# Nanobody substitutions against a PIN family toxin

The starting design is a 125-residue nanobody (VHH) whose CDR2 and CDR3 sit against a mostly helical surface of a putative PIN family toxin-antitoxin system toxin from Betaproteobacteria. All structures and binding effects here are model predictions, and experiments could show otherwise.

Target sequence: MLRLVLDTNVVLDLLYWNDPAAIPLQLGLDCGAARLLCDAACLEELRRVLRLTRFGLDEPAQARLWQRYRDTCEPVATPPAPSHPLPRCKDPDDQKFLELAFAGVADLLVTKDKALLALARRRKALGRLAIVTPAEAGLRLAPAFRPDATETAA

Starting nanobody: QVQLQESGGGLVQAGGSLRLSCAASGRTSSIISMGWFRQAPGKEREFVATIYLGGGYTYYTDSVKGRFTISRDNAKNTVYLQMNSLKPDDTAVYYCAAKEELLKRIPLESSYDYWGQGTQVTVSS

This is the structural model for those sequences.
């Protein structure tokens, strides 16, 4: 069972966009191969992002989506200072996902953000944590479920 | 508004096979997955299998893995459940269901927005 942190854009792929690229993540959650982690800082970012006018959500819809995501996650109490130095993301708004991932002892940080992905090669600094795209996360989850063998069938 | 119609149920001896069909009609463009639930007499409705229409990913409950196969005919908005090596414990009313949202709700049944009327499958020993 893999412990995952999702950046906010990947959360929106599951929660709002229903993006087909996020299906392997949802399958991993459904079959118990994956568990999502969250903390107060990452949930607050999601709350702020759901307010953006481009989503066209009224306040009750924003709250419903936010609560649905929160209730899916295992909560983590992220400490104010990590026990060892963390890699520094060029985008300081994304540092919270690394902090959560280390505090929660995550296996994967799943992101589409190039600033976070640029850290993926720092294996010594990341330790057990891997920073991956949603597609790479799907490959690591694939042993727990079967992709449909009918991609070439009628 | 989506309507789901199951067909293909019936009586079969243990070890036999059946194929269920579920035809979707109406505003089907918002559907992201379709699947099957079943309810045996005196038991709660349980998940059987699902197929995601994007990417064709499938998922099965443990008791049917290797025996049941869910598939889709994209041209016909129809989902099939091929049931092989049937056991008396597979006896149930089978319901087709469809969902519009990727992230599941709790309980899992509440994630499915549309339901068929059900088709009876009876497996005799």
């Amino acid at each position: 069972m893999l412990r995952l942190v999702l950046d906010t854009n990947v959360v929106l792929d599951l929660l709002y966009w229903n993006d087909p690229a996020a299906i392997p993540l949802q399958l991993g959650l459904d079959c118990g191969a994956a568990r999502l982690l969250c903390d107060a800082a990452c949930l607050e970012e999601l709350r702020r992002v759901l307010r953006l006018t481009r989503f066209g959500l009224d306040e009750p819809a924003q709250a419903r989506l936010w609560q649905r995501y929160r209730d899916t996650c295992e909560p983590v109490a992220t400490p104010p200072a990590p026990s060892h130095p963390l890699p520094r993301c060029k985008d300081p708004d994304d540092q919270k996902f690394l902090e959560l991932a280390f505090a929660g002892v995550a296996d994967l940080l799943v992101t589409k953000d190039k600033a976070l992905l640029a850290l993926a090669r720092r294996r010594k600094a990341l330790g057990r944590l891997a920073i991956v795209t949603p597609a790479e996360a799907g490959l690591r989850l694939a042993p727990a479920f079967r992709p449909d063998a009918t991609e070439t069938a009628a | 508004q989506v309507q789901l119609q199951e067909s293909g149920g019936g009586l079969v001896q243990a070890g036999g096979s059946l194929r269920l069909s579920c035809a979707a009609s109406g505003r089907t463009s918002s559907i992201i997955s379709m699947g099957w639930f079943r309810q045996a007499p005196g038991k709660e409705r349980e998940f059987v299998a699902t197929i995601y229409l994007g990417g064709g990913y499938t998922y099965y409950t443990d008791s049917v893995k290797g025996r049941f196969t869910i598939s889709r005919d994209n041209a016909k908005n129809t989902v099939y459940l091929q049931m092989n090596s049937l056991k008396p414990d597979d006896t149930a009313v089978y319901y087709c269901a469809a969902k519009e949202e990727l992230l599941k709700r709790i309980p899992l049944e509440s994630s499915y927005d549309y339901w068929g009327q059900g088709t009876q499958v009876t497996v005799s020993s």

Numbering is sequential along each chain, not by an antibody scheme. In the binder's CDR2, Y52 and Y57 cover target I23 and L27, Y52 hydrogen-bonds to target D30, and Y59 rests on target C31. In CDR3, L102 lies among target L14, N18, A22, I23 and Q26, while L103 meets target R68 and Y69 and makes a backbone hydrogen bond with L14. Binder E101 forms a salt bridge with target R68, and binder R105 is also near that arginine.

All substitutions are in the binder. Each candidate is made from, and compared with, the working design, meaning the best so far.

## E100D + L102H

E100D + L102H is predicted to impair binding. The backbones of both original residues hydrogen-bond to target N18, but the candidate cannot be placed reliably. Polar histidine may suit the surface around target L14 and I23 less well than leucine, though the shorter acid at 100 could also contribute.

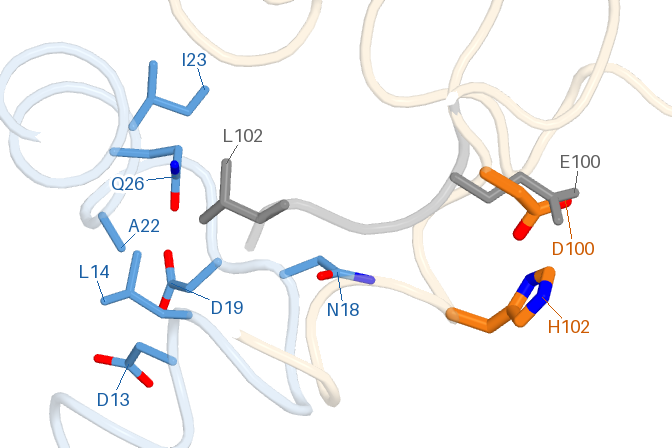
E100D + L102H laid onto the earlier pose near target L14, N18 and I23, with old side chains gray, new ones orange and target residues blue. The close-ups each come from a single predicted structure, whose polar contacts are dashed; the description keeps to bonds found in a majority of the models.

## I106A

I106A comes out ahead in the prediction and becomes the working design. Neither isoleucine nor alanine touches the target consistently, and hydrogen bonds from binder Y52 to target D30 and binder E100 to target N18 disappear. The contacts do not explain the gain.

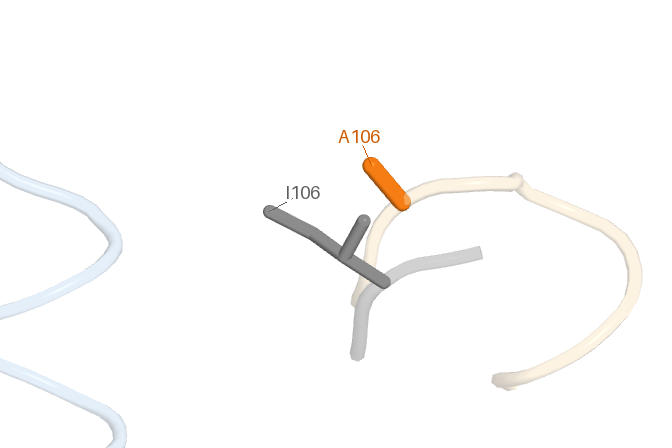
I106A, with no target residue close enough to be drawn.

## L103I

L103I is predicted to be deleterious. Leucine lies against target L14 and R68, whereas isoleucine leaves the binding mode uncertain. The two are equally large and similarly hydrophobic, so shape is the likely issue: isoleucine branches right beside the backbone.

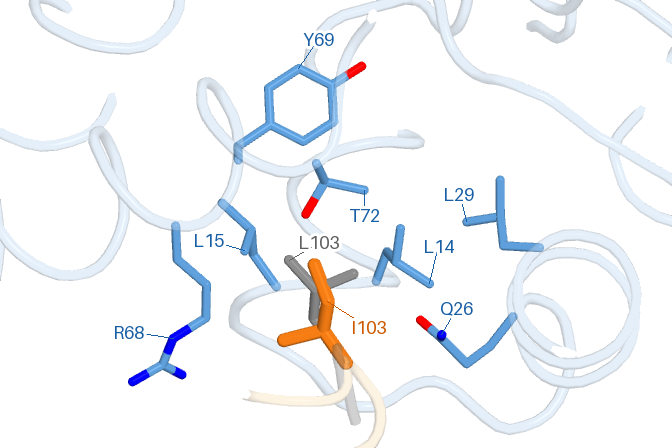
L103I near target L14, L15, R68 and Y69.

## G54M

The prediction for G54M is neutral, and glycine stays. Glycine only grazes target P20 and I23. Methionine makes fuller contact with P20, but binder Y59 loses contact with target L27, so the extra bulk appears to bring no net benefit.

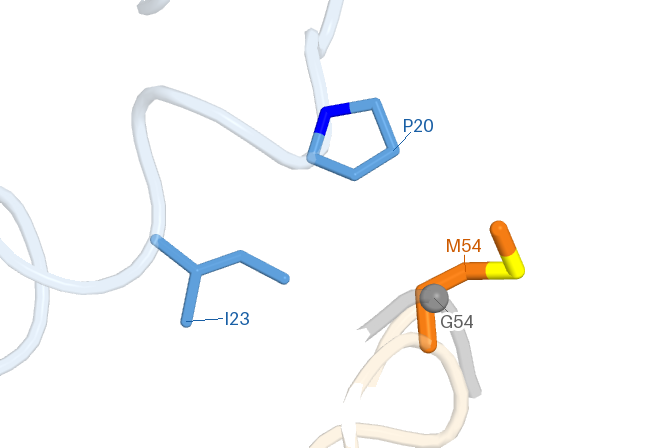
G54M beside target P20 and I23.

## E101R + L102P

E101R + L102P falls far behind in the prediction, with no dependable placement. Arginine replaces the acid paired with target R68 by a like charge. Proline removes both the leucine side chain and the backbone NH at a position that hydrogen-bonds to target N18. Either could be responsible.

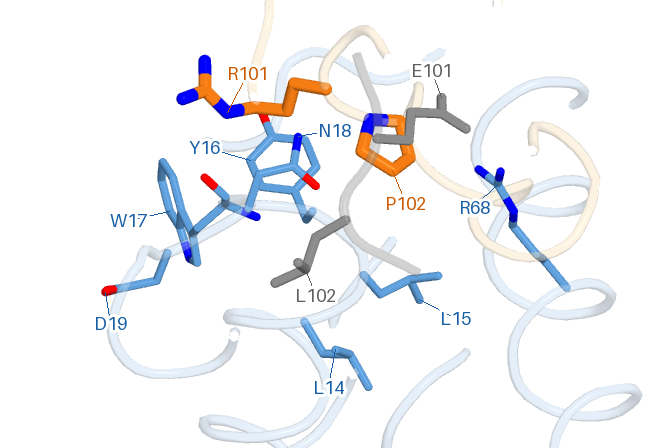
E101R + L102P laid onto the earlier pose near target L14, N18 and R68.

## G54A + P107K

G54A + P107K is predicted to improve binding greatly, and both substitutions are carried forward. Alanine's methyl group rests on target P20, while position 107 makes no lasting contact as either proline or lysine.

The nanobody repositions, gaining backbone hydrogen bonds from L102 to target Q26 and from L103 to target L14 and Q26. Binder L102 loses contact with target I23, and binder K104 loses a salt bridge to target D30. Better seating of the CDR3 backbone may explain the gain, but neither substitution can be credited alone.

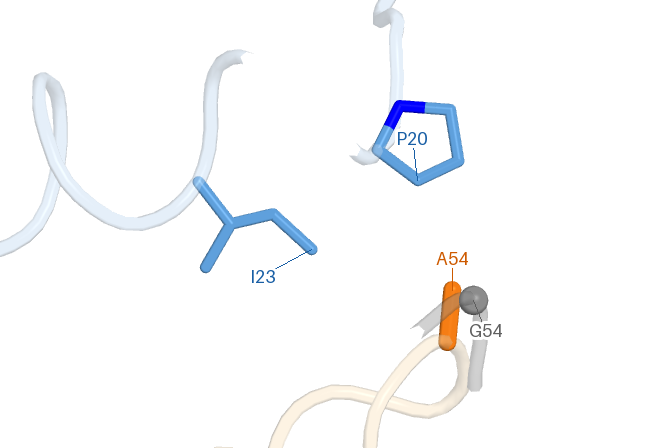
G54A beside target P20 and I23.

## L102R

L102R is predicted to be strongly deleterious. Leucine nestles among target L14, N18, A22 and Q26, and with arginine the complex becomes uncertain. A long, charged side chain probably fits poorly in this partly nonpolar site.

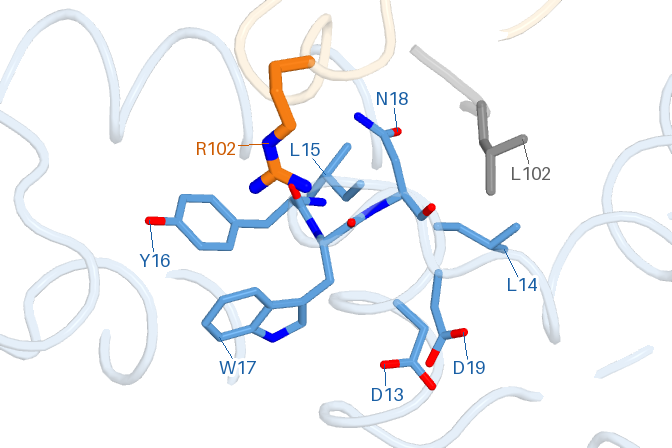
L102R laid onto the earlier pose near target D13, L14 and N18.

## Y52I

Y52I sharply impairs predicted binding. Tyrosine covers target I23 and L27, but the isoleucine candidate finds no reliable position. Hydrophobicity alone seems insufficient here, and the ring's reach and flat face may be what these helix residues need.

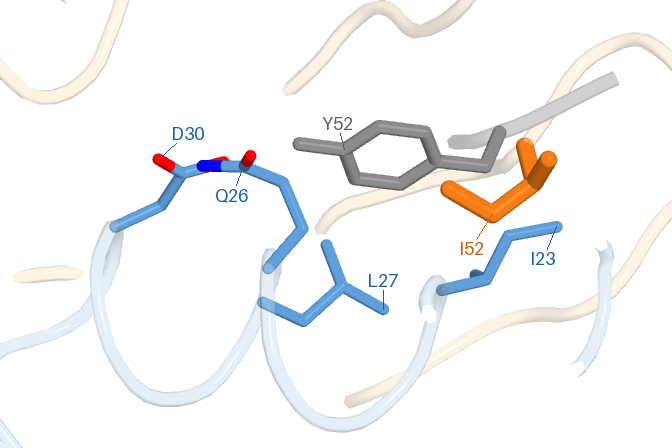
Y52I near target I23, Q26, L27 and D30.

## Y59V + L103S

The prediction puts Y59V + L103S far behind. Binder Y59 touches target L27 and C31, and binder L103 touches target L14, Y69 and T72. The candidate has no trustworthy placement. Both replacements are smaller and serine is polar, so lost nonpolar contact at either site is a plausible cause.

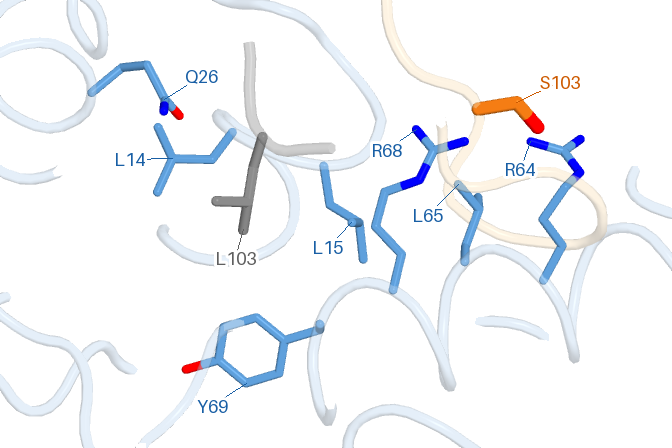
L103S laid onto the earlier pose near target L14, L15, R68 and Y69.

## Y57F

Y57F is predicted to be neutral and is not kept. Phenylalanine retains the contacts with target I23, P24 and L27, and touches R146 instead of P147. The tyrosine hydroxyl appears dispensable.

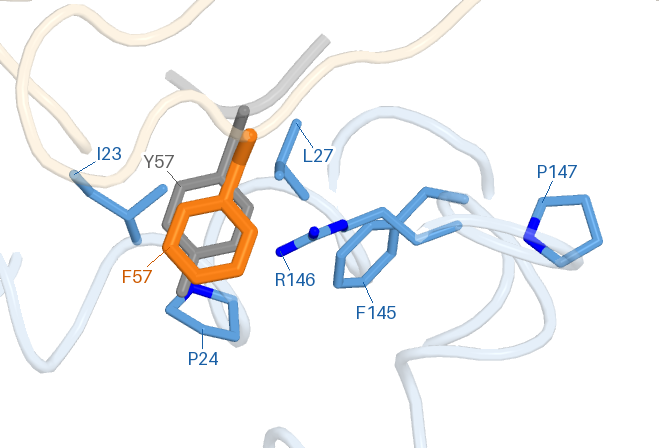
Y57F near target I23, P24, L27 and R146.

## Y57T

Y57T also comes out about level in the prediction, so tyrosine remains. Threonine keeps only the contact with target I23, while the binder moves and L103 gains a backbone hydrogen bond to target R68. Despite its broad contact, the ring at 57 seems unnecessary, perhaps because this adjustment compensates.

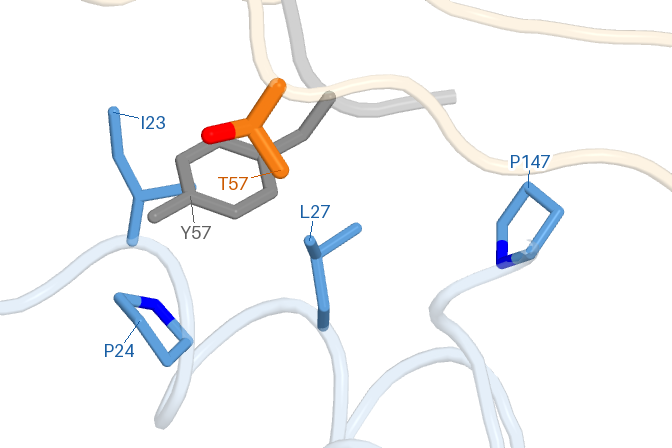
Y57T near target I23, P24, L27 and P147.

## G56E + L103V

G56E + L103V is predicted to impair binding severely, and its placement is uncertain. Binder G56 has no regular target contact, while binder L103 engages target L14, Q26, Y69 and T72. Valine is shorter than leucine and, like isoleucine, branches beside the backbone. That could explain the loss, but replacing glycine with glutamate may also disturb CDR2.

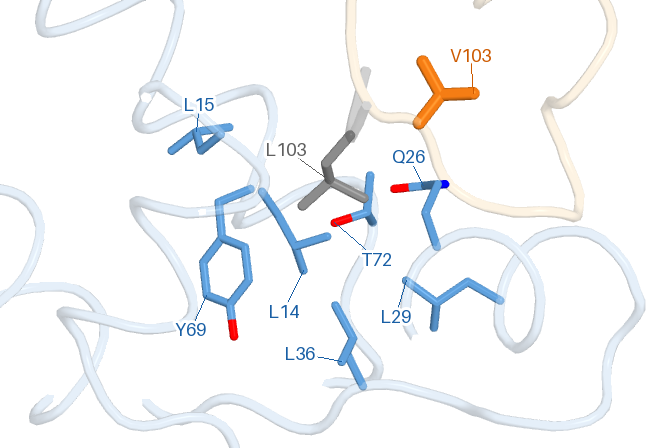
L103V laid onto the earlier pose near target L14, Q26, Y69 and T72.

## L102V + L108I

L102V + L108I comes out well behind in the prediction, with no settled binding mode. Valine may be too short to fill the space between target L14, A22 and Q26. Binder L108, which rests against target D30, also changes shape, so the cause cannot be assigned.

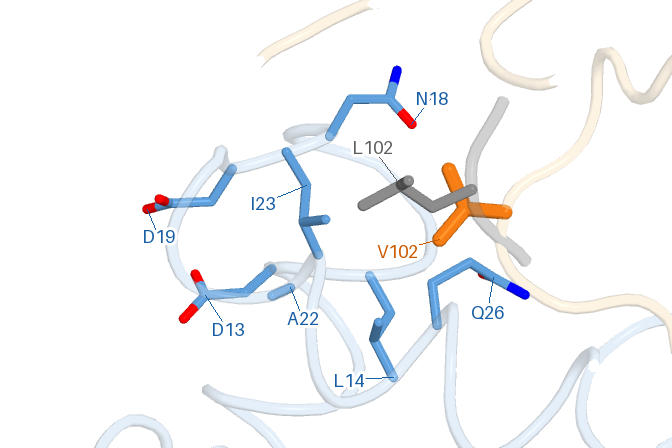
L102V near target L14, N18, A22 and Q26.

## L102F

For L102F the predicted effect is neutral, and leucine is retained. Phenylalanine keeps contact with target L14, N18 and Q26, reaches I23 instead of A22, and its backbone hydrogen-bonds to R68 instead of N18 and Q26. Binder L103 loses its backbone bond to target L14 but gains contact with L15. The site apparently accepts another large hydrophobic residue with some rearrangement.

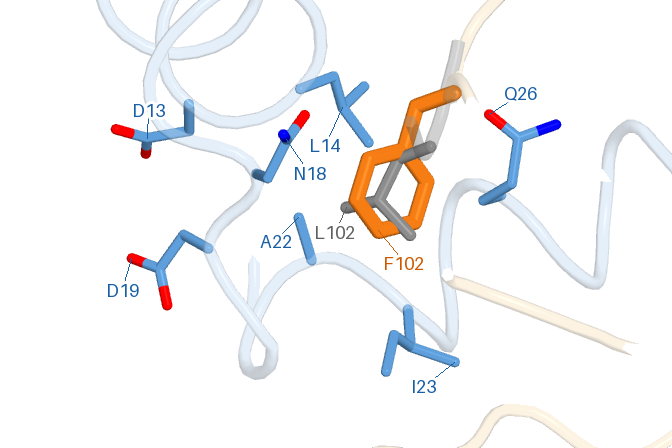
L102F among target L14, N18, I23 and Q26.

## L102A

L102A is predicted to be highly deleterious. Alanine only brushes target L14, L15, N18, Q26 and R68, and the binder changes position. Binder L103 loses its backbone bond to target L14, and binder K104 its contact with target R68. Since phenylalanine tolerates losing the same backbone bond, the missing hydrophobic bulk is the likelier cause.

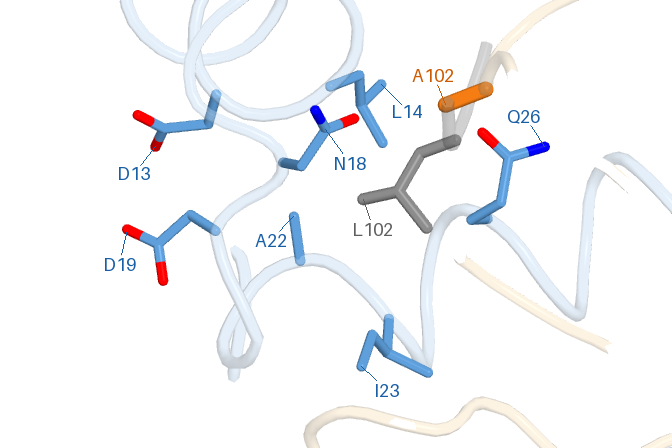
L102A near target L14, N18, A22 and Q26.

## E101W

E101W leaves predicted binding about unchanged and is not adopted. The salt bridge to target R68 gives way to tryptophan contacts with target Y16 and N18. Binder I32 gains contact with target N18, while binder L103 loses its backbone bond to target Q26. The charge pair seems replaceable when other contacts make up for it.

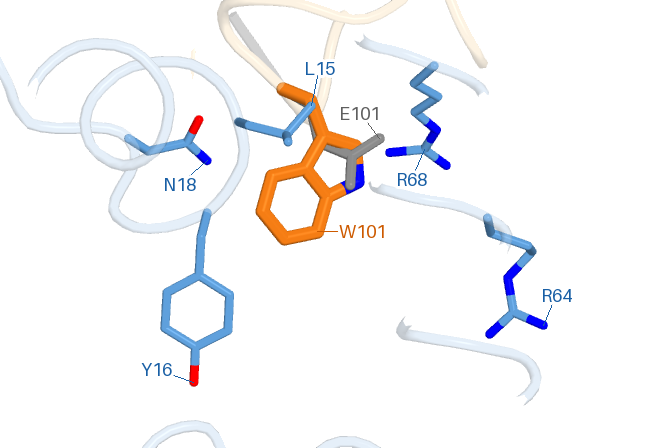
E101W near target Y16, N18, R64 and R68.

## R105P

R105P is predicted to be strongly beneficial and joins the working design. Arginine sits near the like charge of target R68, whereas proline only skims target Q26 and D30. The nanobody resettles, with binder Y59, L102 and L103 gaining contact with target D30, I23 and L15, respectively. The backbone bonds from L102 and L103 to target Q26 are lost, as is binder L108's contact with D30. Relief of charge repulsion and a stiffer loop are both plausible reasons for the gain.

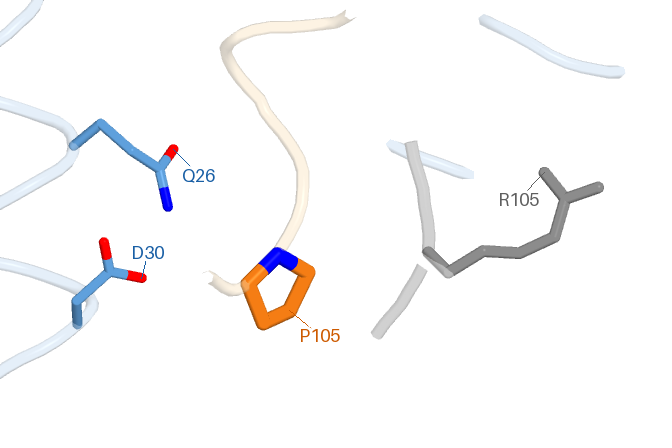
R105P near target Q26 and D30, with the old binder laid onto the new pose.

## A106P

A106P comes out behind in the prediction. Alanine's backbone now hydrogen-bonds to target D30. Proline still touches D30 but has no NH to donate, which probably explains part of the loss. Binder Y59 also loses contact with target D30 and C31, and binder K104 loses its backbone bond to target Q26.

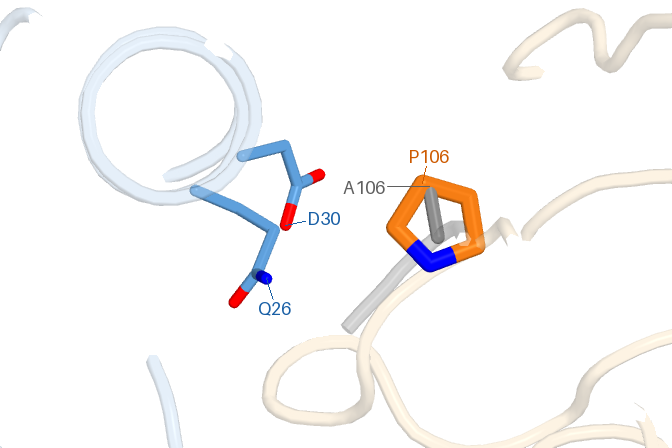
A106P beside target Q26 and D30.

## The final design

The best design overall carries G54A + R105P + I106A + P107K. It is predicted to bind far better than the start, and its interface is modelled with confidence.

Final nanobody: QVQLQESGGGLVQAGGSLRLSCAASGRTSSIISMGWFRQAPGKEREFVATIYLAGGYTYYTDSVKGRFTISRDNAKNTVYLQMNSLKPDDTAVYYCAAKEELLKPAKLESSYDYWGQGTQVTVSS

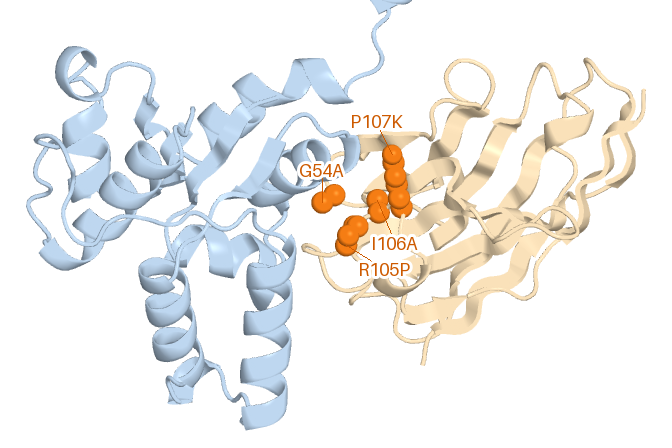
The whole final complex, with the target pale blue, the binder pale orange and side chains that differ from the start as orange spheres.

## What this target wants from a binder

The predictions favor large hydrophobic residues at binder positions 102 and 103. Position 102, among target L14, N18, A22, I23 and Q26, takes leucine or phenylalanine, while alanine and arginine fare very badly. Position 103, against target L14, L15 and Y69, does best with leucine, and even isoleucine falls behind. Histidine, proline and valine at 102, and serine and valine at 103, are also suspect, though they appear only alongside other substitutions.

In CDR2, the predictions favor tyrosine over isoleucine at 52, covering target I23 and L27. Y59 lies against target D30 and C31 and is never varied alone. Position 57 tolerates phenylalanine or threonine. Alanine at 54 meets target P20, but its predicted benefit is shown only together with K107.

In the rest of CDR3, the predictions favor proline at 105 over an arginine near target R68. They favor alanine at 106, where proline is best avoided because the backbone NH appears to bond to target D30. E101 pairs with target R64 and R68 in the final design, although tryptophan does about as well in an earlier one.